Designing a minibinder against an ACT domain-containing protein, round by round

The target is an ACT domain-containing protein from Mucilaginibacter, possibly only one domain of the full chain.

Target sequence: MEYVLKKMMWENNNELFIMKKSYVLTIKSEDRPGLLHLITGIIERRLLKIKSLSLAPTDVSFITLISIELNATEKEITLLALKLENLIEVLQVEVKLYDQALCLRATYFKLDKALLDKAQFSVLNKYGAVIVNWSSESFLAAKYGSDASILNLYNELDGPHLLGFIQTGLITDTDLIGEEESSVISRLAA

Starting binder, 65 residues: MTVYELILTSEDGDVLHFVLTADDLLDLPDASPEAIVQLAEGRPVRGVDEDGKRYVAQATKRRVN

This is the structural model for those sequences.
């Protein structure tokens, strides 16, 4: 640390946002054993509750993407992101407000065949849900969409025919814009 | 790897340049957590050196490689 920085007295500022908000934390990292345990440990030591988590490979070999939904203050999420950026395996960290991100989930609705009528099948079509499996007494309908869309379908299906509901963590429109710059100049020169 | 390019501009117009890791920013001496967060977010933060000279600091997050 440079001498000037070691002796600098920084002005205190208490105008940070103190209200908790919903954030999506996106982590681009090398795919290494133990990384998820390390990341979740850091989050839990800061007394933050993970609302949802998705880990999946990317189209680049040995690179994984982790999306974590958290309620936190601006201070909490920013300090967490700084801590994660220090991890040698972590290449980039992105923080987005949930309300400013395009978040999608997959869900399964398990439905009782005996209690359904044609109107309830029309509701599935209205929300773009598709039947993906049948058993002797039930079937599964798959829905992919926003939380608002999923909630609306749930509320229309809620009743004695709804036997089960599960959902995944989320994916989001990440702004981890890659190494590629705008190539307007290189396209014109070609 | 992510770094923070920290630029301090003094009241006299002097400009100081530093390249900090996230760990360096977290360990910034005599900085409150609030100051660290504001720097990490790209907001200007005021500082005073040991001689009483005033600076405005601002950090830009950059990707190296």
């Amino acid at each position: 640390m440079e001498y000037v920085l070691k002796k600098m007295m920084w002005e205190n500022n208490n105008e940070l946002f103190i209200m908790k908000k919903s954030y999506v934390l996106t982590i681009k990292s090398e795919d290494r054993p133990g990384l998820l345990h390390l990341i979740t440990g850091i989050i839990e030591r800061r007394l933050l509750k993970i609302k949802s988590l998705s880990l999946a490979p990317t189209d680049v070999s040995f690179i994984t993407l982790i999306s974590i939904e958290l309620n936190a203050t601006e201070k909490e999420i920013t300090l967490l992101a700084l801590k994660l950026e220090n991890l040698i395996e972590v290449l980039q960290v992105e923080v987005k407000l949930y309300d400013q991100a395009l978040c999608l989930r997959a869900t399964y609705f398990k439905l009782d065949k005996a209690l359904l009528d044609k109107a309830q099948f029309s509701v599935l079509n209205k929300y773009g849900a598709v039947i993906v499996n049948w058993s002797s007494e039930s079937f599964l309908a798959a829905k992919y969409g926003s939380d608002a869309s999923i909630l609306n379908l749930y509320n229309e299906l809620d009743g004695p025919h709804l036997l089960g509901f599960i959902q995944t963590g989320l994916i989001t429109d990440t702004d981890l814009i890659g190494e590629e710059e705008s190539s307007v100049i290189s396209r014109l020169a070609a | 790897m992510t770094v923070y390019e920290l630029i301090l501009t003094s009241e006299d117009g002097d400009v100081l340049h530093f390249v900090l890791t996230a760990d360096d920013l977290l360990d910034l001496p005599d900085a409150s957590p609030e100051a660290i967060v504001q720097l990490a977010e790209g907001r200007p933060v005021r500082g005073v050196d040991e001689d009483g000279k005033r600076y405005v600091a601002q950090a830009t997050k950059r990707r190296v490689n």

Every structure and every binding outcome described here was computed by a model; none was measured in a laboratory.

1. What happens when the starting binder takes Y4R on its first strand and A22S on its first helix? Prediction: the pair is expected to help, and it becomes the running best. The starting binder has no pose the model trusts, so there are no earlier contacts to compare. In the new model, the binder's Arg4 forms a salt bridge with the target's Glu85, while its Ser22 rests against Leu82 and hydrogen-bonds to the same Glu85. A positive and a polar side chain probably suit this acidic spot, though the round can't divide the credit.

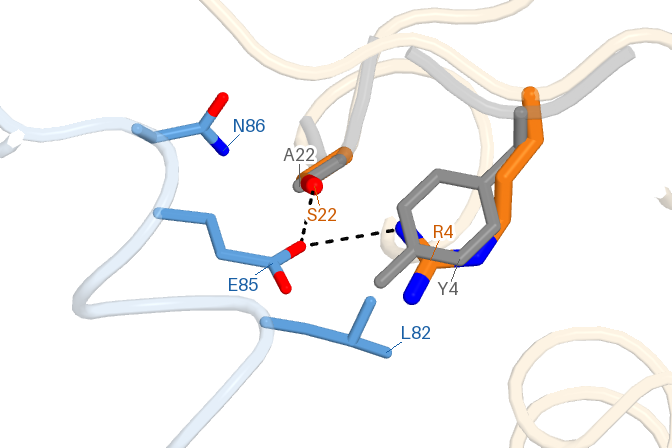
Y4R and A22S on the binder, with the old side chains in gray, the new ones in orange and the target's Leu82, Glu85 and Asn86 in blue. Only one of the repeated predictions is pictured each time, with dashes for its possible hydrogen bonds; some don't hold up in repeat predictions, and the text doesn't count them.

2. Can the binder take I36L on its second helix and D49E on its third strand, two swaps that keep the character of each side chain? Prediction: the double swap is expected to hurt badly, so the running best stays. Before it, the binder's Ile36 only grazes the target's Leu79 and Leu82, and Asp49 sits against Met8. Afterward the model finds no reliable placement for the binder. The earlier contacts don't explain so large a drop from such mild changes.

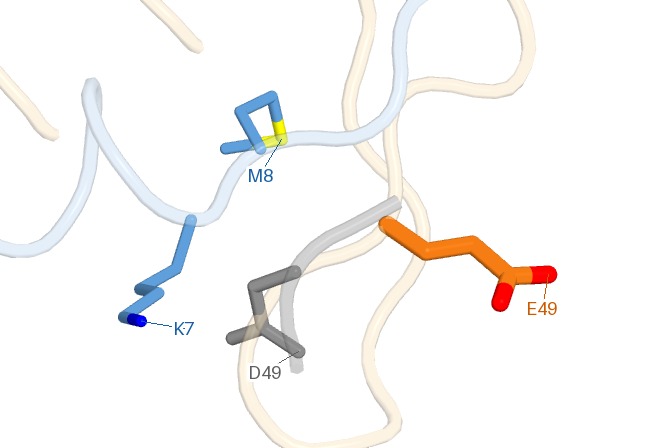
D49E, with the variant laid onto the earlier design's pose, near the target's Lys7 and Met8.

3. What if R4Y puts the original tyrosine back on strand 1, while P29D changes a loop? Prediction: this version is predicted to bind far worse, and the running best is kept. The binder's Arg4 had its salt bridge with the target's Glu85, and Pro29 lay against Met1 and Lys6. With both replaced, the binding pose is no longer dependable. Tyrosine carries no charge to pair with Glu85, which may be part of the loss; the share due to P29D is unknown.

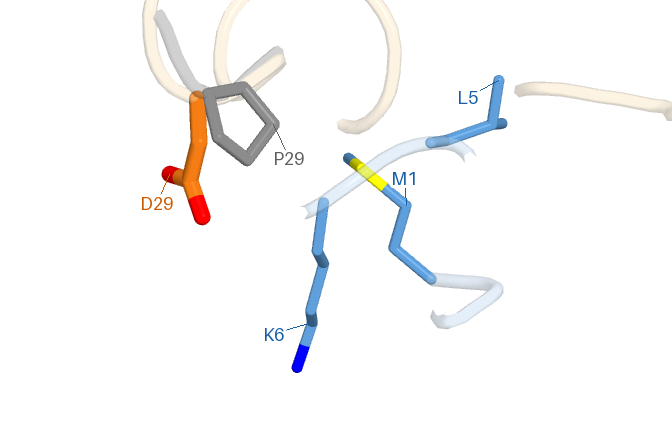
P29D in the binder's loop, beside the target's Met1, Leu5 and Lys6.

4. How does the binder respond to L26I on helix 1 together with E50R in a loop? Prediction: it is predicted to bind worse, and the swaps are dropped. In the running best, the binder's Leu26 lies against the target's Leu82, while Glu50 touches Tyr3 and Lys7 and hydrogen-bonds to Tyr3. The new version has no well-defined pose. Arg50 would bring a positive charge toward the positive Lys7, a plausible handicap, but L26I changes at the same time.

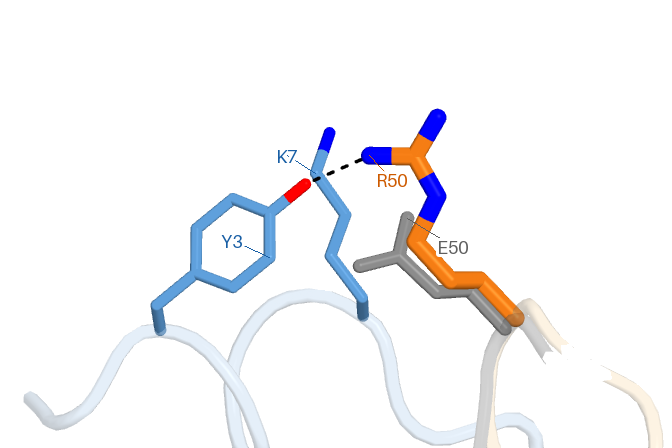
E50R in the binder's loop, facing the target's Tyr3 and Lys7.

5. What do M1G, at the start of strand 1, and E41L, on helix 2, do together? Prediction: they are expected to help a great deal, and this design becomes the running best. Position 1 makes only slight contact before and after, near the target's Leu91. Glu41 had touched Glu74 and hydrogen-bonded to Thr78; Leu41 gives up that bond but rests on both residues. Removing one of two neighboring negative charges probably eases the fit. Elsewhere, the binder's Ser32 and Gln38 gain contact with Asn12 and Leu16.

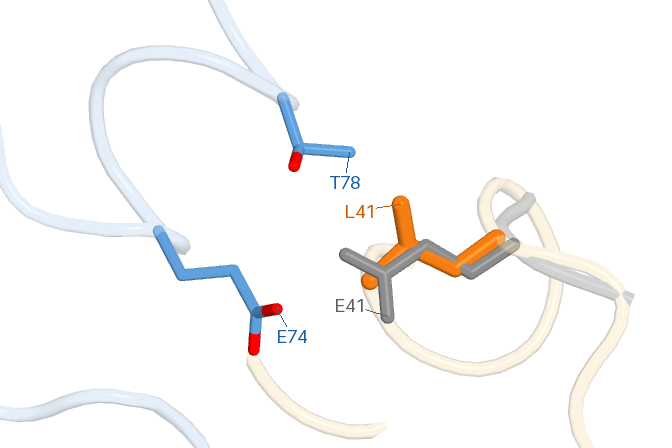
E41L on the binder's second helix, against the target's Glu74 and Thr78.

6. Does the binder gain from D30N in a loop and A35V on helix 2? Prediction: yes, the pair is predicted to bind better, and it is carried forward. Asp30 had made only passing contact with the target's Lys6, Met8 and Trp10. Asn30 hydrogen-bonds through its side chain to the backbone of Lys6 and Met8, and also touches Met9. Val35 now sits firmly against Trp10 and Asn12, where Ala35 merely brushed them; its larger nonpolar side chain may fill that space better. Ser32 loses its contact with Asn12.

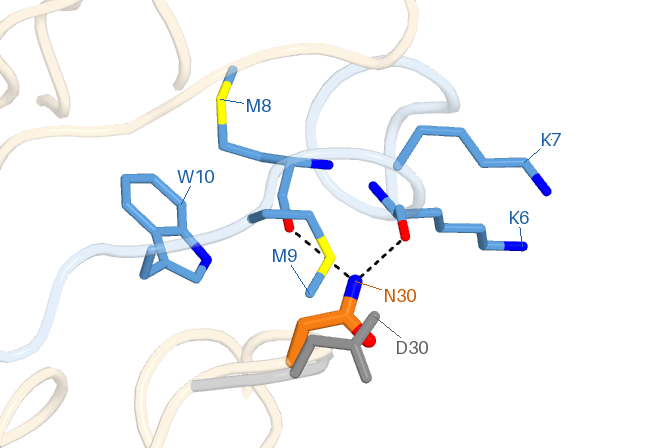
D30N in the binder's loop, with the target's Lys6, Lys7, Met8, Met9 and Trp10.

7. Can E50I in the loop and Y55W on strand 4 improve the running best? Prediction: no real change is expected, so neither swap is kept. Ile50 keeps contact with the target's Lys7 but loses Tyr3 and the hydrogen bond to it. Trp55 rests on Met8 just as Tyr55 did. The binder's Leu8, Leu16 and Gln38 pick up new contacts, while Ala31 loses Trp10. These gains and losses may roughly cancel.

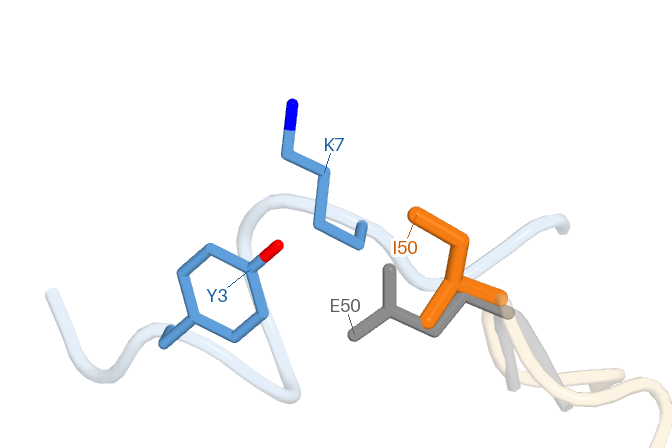
E50I in the binder's loop, near the target's Tyr3 and Lys7.

8. What about a different side chain at the same loop position, E50Y, joined by R46K on strand 3? Prediction: the combination is predicted to bind worse, and the running best stands. The binder's Arg46 had a salt bridge, a backbone pairing and close packing with the target's Glu11; Lys46 scarcely reaches it. Tyr50 trades Tyr3 for Val4 and Met8 while keeping Lys7. The weakened charge pairing with Glu11 may outweigh the new contacts, although the two swaps can't be separated.

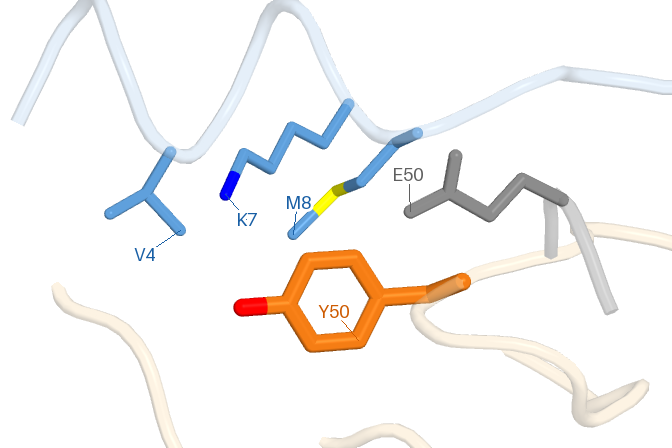
E50Y, with the old binder laid onto the new pose, near the target's Val4, Lys7 and Met8.

9. How do three helix swaps, S22D, V37P and Q38A, fare together? Prediction: they are expected to hurt badly, and all three are discarded. In the running best, the binder's Ser22 meets the target's Leu82 and Glu85, Val37 nestles among Leu16, Lys75, Thr78 and Leu79, and Gln38 touches Leu16. The changed binder has no trustworthy pose. An aspartate aimed at the negative Glu85 could contribute, but the round doesn't show which swap matters most.

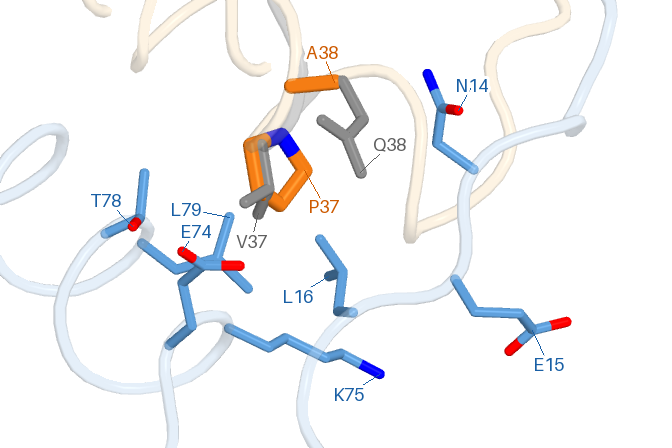
V37P and Q38A, laid onto the earlier design's pose, near the target's Asn14, Glu15, Leu16, Glu74, Lys75, Thr78 and Leu79.

10. Can the helices accept L26M, E34K and L41F at once? Prediction: the trio is predicted to bind far worse, so the running best is unchanged. Met26 still rests on the target's Leu82, and Phe41 still covers Glu74 and Thr78. The clearest change is at position 34, where Glu34 had a salt bridge with Lys75. Lys34 instead reaches the backbone of Asn13 and Asn14. Losing the opposite-charge pair with Lys75 is a likely cost, though not one this round isolates.

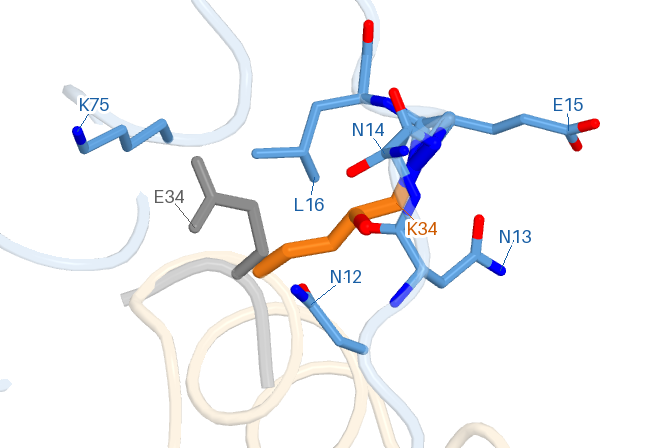
E34K on the binder's second helix, among the target's Asn12, Asn13, Asn14, Glu15, Leu16 and Lys75.

11. What if S22D is tried again on helix 1, this time with N65S at the chain's end? Prediction: it is expected to hurt badly and is not kept. Asp22 still touches the target's Leu82, but it now sits near Glu85, where Ser22 had hydrogen-bonded. Two negative charges side by side probably repel. Asn65 had only grazed Glu180, and Ser65 makes no lasting contact. The binder's Thr2, Asp23 and Lys61 also lose contacts with Glu85, Asn86 and Val93.

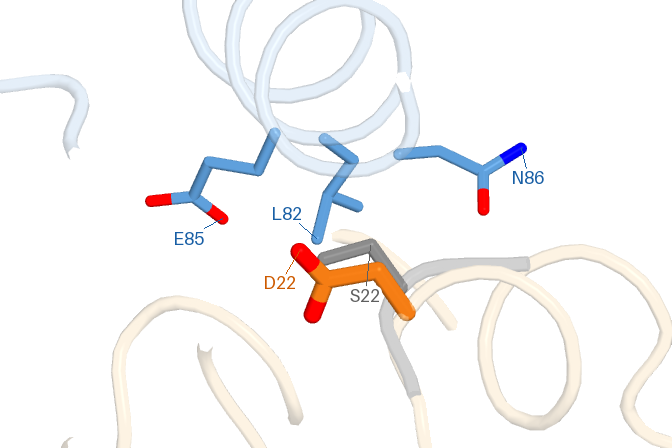
S22D on the binder's first helix, facing the target's Leu82, Glu85 and Asn86.

12. Does R46K on strand 3 fare differently when paired with A57L on strand 4? Prediction: this pair is also predicted to bind worse, and the running best remains. Lys46 keeps its backbone pairing and packing with the target's Glu11 but not the salt bridge, a loss that may matter. Leu57 rests on Trp10, as Ala57 did. Some neighboring contacts appear and others vanish, including one between the binder's Asp23 and Asn86, so the contacts give only a partial explanation.

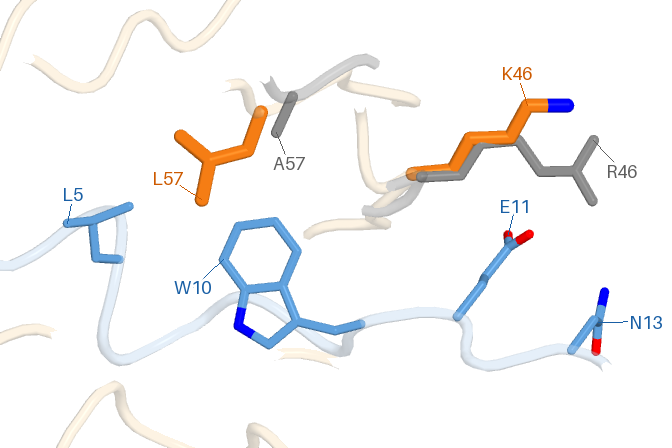
R46K and A57L on the binder's strands, near the target's Leu5, Trp10, Glu11 and Asn13.

13. What do Q38N on helix 2 and G47A and V48T on strand 3 bring? Prediction: the three together are expected to help, and they form the new running best. Gln38 had rested on the target's Leu16; Asn38 instead hydrogen-bonds to Asn12 and to the backbone of Asn14. Ala47 settles against Trp10, which Gly47 had barely met, and Thr48 keeps the backbone pairing with Met9. The polar Asn38 probably suits this asparagine-rich loop, but its share of the gain is unknown.

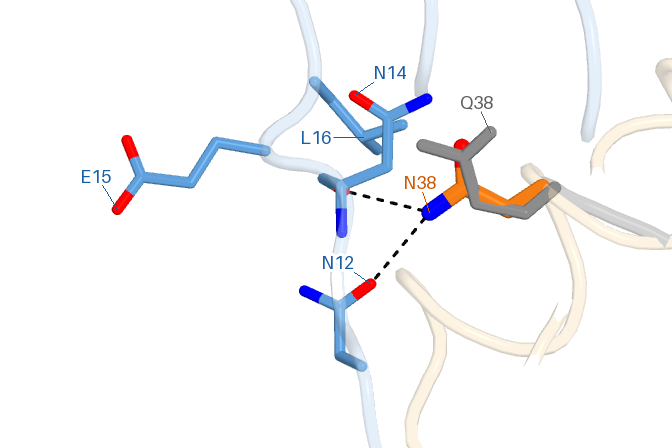
Q38N on the binder's second helix, near the target's Asn12, Asn14, Glu15 and Leu16.

14. Can two acidic swaps, D24E on helix 1 and P33D at helix 2, add anything? Prediction: they are predicted to bind better, and both are carried forward. Asp24 had only skimmed the target's Met1, while the longer Glu24 rests against it. Asp33 keeps Pro33's contact with Lys75 and adds Leu79. A negative side chain beside the positive Lys75 is a sensible match, although the gain belongs to the pair.

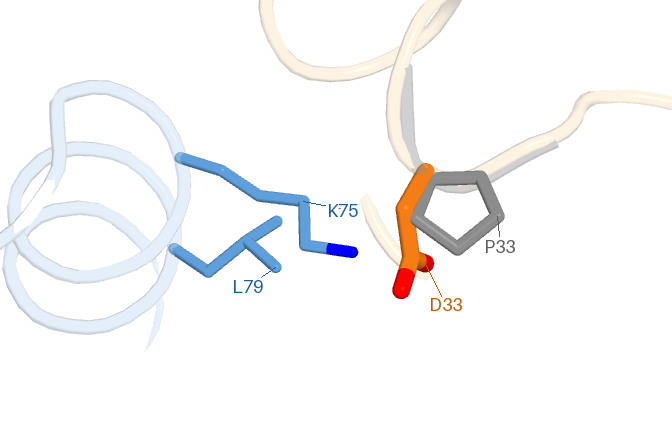
P33D on the binder's second helix, beside the target's Lys75 and Leu79.

15. Would V45A and D49M, both on strand 3, improve the contact with the target's methionines and tryptophan? Prediction: the pair is expected to hurt, so the running best is retained. On contacts alone it looks promising: Ala45 rests on the target's Trp10, Met49 reaches Val4 and Lys7 as well as Met8, and the binder's Glu50 gains a salt bridge with Lys7. The contacts therefore don't explain the worse prediction.

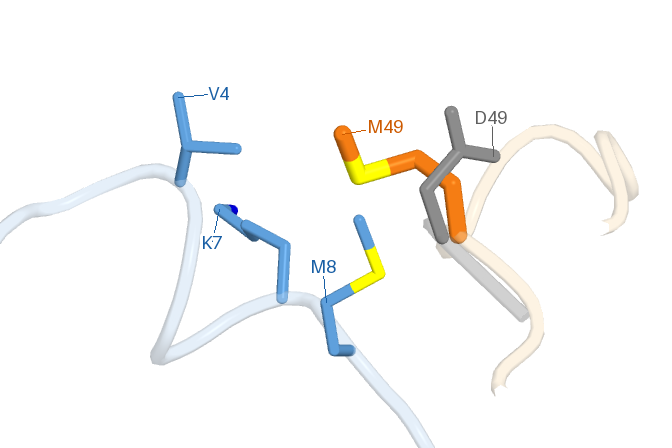
D49M on the binder's third strand, with the target's Val4, Lys7 and Met8.

16. What happens when S22A removes a hydroxyl from helix 1 and N38R adds a charge to helix 2? Prediction: the design is predicted to bind worse, and neither swap is kept. Ala22 still touches the target's Leu82 but can't make Ser22's side-chain hydrogen bond to Glu85, a probable cost. Arg38 gives up the bond to Asn14's backbone for a salt bridge with Glu15. That new pairing evidently doesn't rescue the combination.

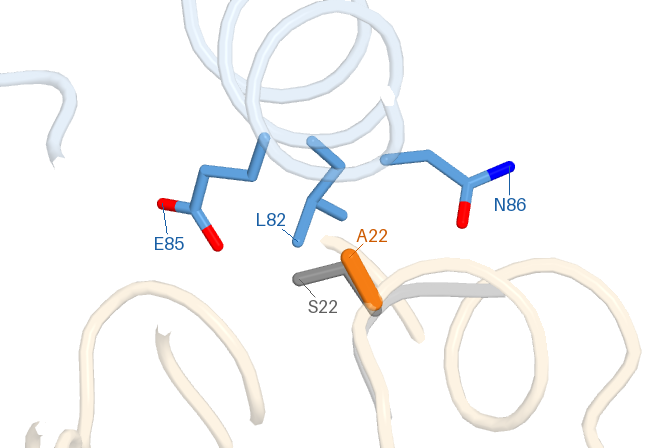
S22A on the binder's first helix, near the target's Leu82, Glu85 and Asn86.

17. Can helix 1 carry two new aspartates, S22D and L26D? Prediction: they are expected to hurt badly, and the running best holds. Asp22 touches the target's Leu82 and Glu85 but again places like charges close together, a likely penalty. Leu26 had packed against Leu82 and Lys83, whereas Asp26 only grazes that area. The binder's Thr2 and Leu25 also lose their contacts with Glu85 and Leu82.

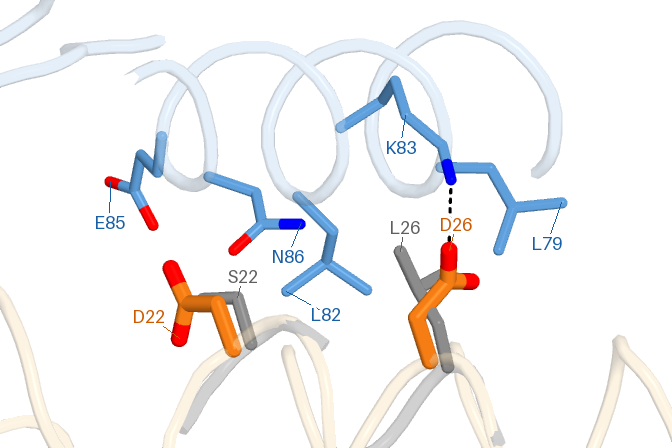
S22D and L26D on the binder's first helix, near the target's Leu79, Leu82, Lys83, Glu85 and Asn86.

18. Is there room for two tyrosines, F18Y on strand 2 and S22Y on helix 1? Prediction: the pair is predicted to bind far worse and is set aside. Tyr18 keeps the target's Glu2 and Leu5 but loses Val4. Tyr22 touches Glu85 and Asn86, yet gives up Leu82 and the hydrogen bond to Glu85. Its bulk may crowd a site that suited serine, since the binder's Thr2, Asp23 and Leu25 lose contacts nearby as well.

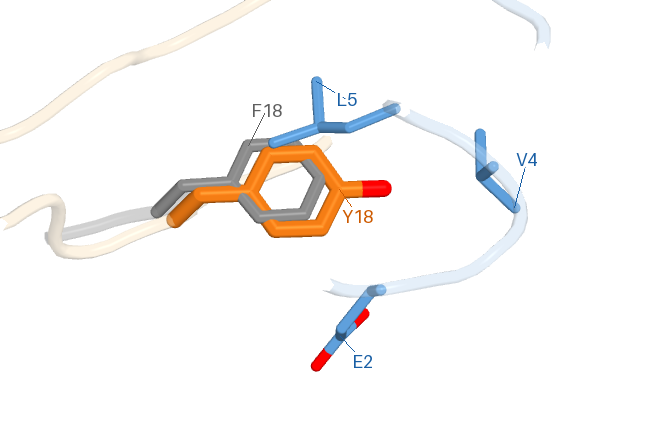
F18Y on the binder's second strand, against the target's Glu2, Val4 and Leu5.

The overall best is the design from round 14, predicted to bind far better than the starting binder and now with a confident modelled pose.

Final binder: GTVRELILTSEDGDVLHFVLTSDELLDLPNASDEVIVNLALGRPVRATDEDGKRYVAQATKRRVN

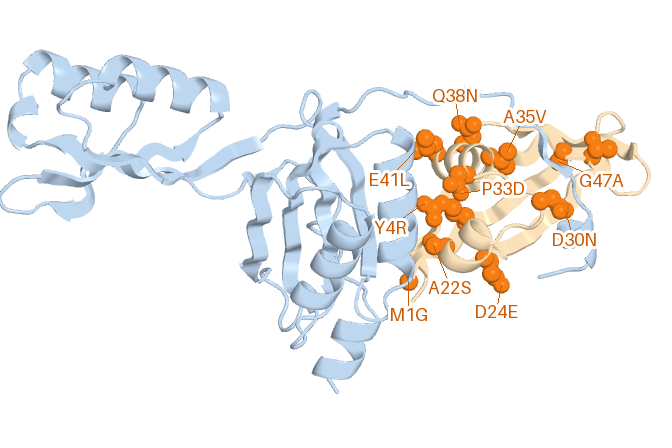
The whole final complex, with the target in pale blue, the binder in pale orange and the side chains that differ from the start as orange spheres.

What does this target want from a binder? The predictions favor a nonpolar core framed by well-matched charges. Binder residues Leu25, Leu26, Val37 and Leu41 cover the target helix around Leu79 and Leu82, and Phe18 covers Val4 and Leu5. Val35 and Ala47 sit against Trp10. Leu26 is best left alone for now: isoleucine, methionine and aspartate all appear in losing rounds, though always with other swaps. At position 41, leucine came in with a large gain, while phenylalanine appears only in a losing trio.

Around that core, charge and polarity matter. The predictions favor Arg4 and Ser22 near the target's Glu85, Glu34 near Lys75, and Arg46 near Glu11. Position 22 looks especially demanding: aspartate appears in three badly losing rounds, tyrosine in another, and alanine in a milder loss. Lysine at 46 loses twice, each time with a partner. Asn30 and Asn38 suit the exposed backbone of the target's first strand and the loop after it.

The main things to avoid are acids beside Glu85, a lysine in place of Glu34, and bulk at position 22. Asp49 also deserves caution, since both glutamate and methionine lose there for reasons the contacts don't reveal. Position 50 seems more forgiving of isoleucine, but arginine and tyrosine fall in losing rounds. Because every round combined swaps, these are leanings for a next design to test one at a time, not settled rules.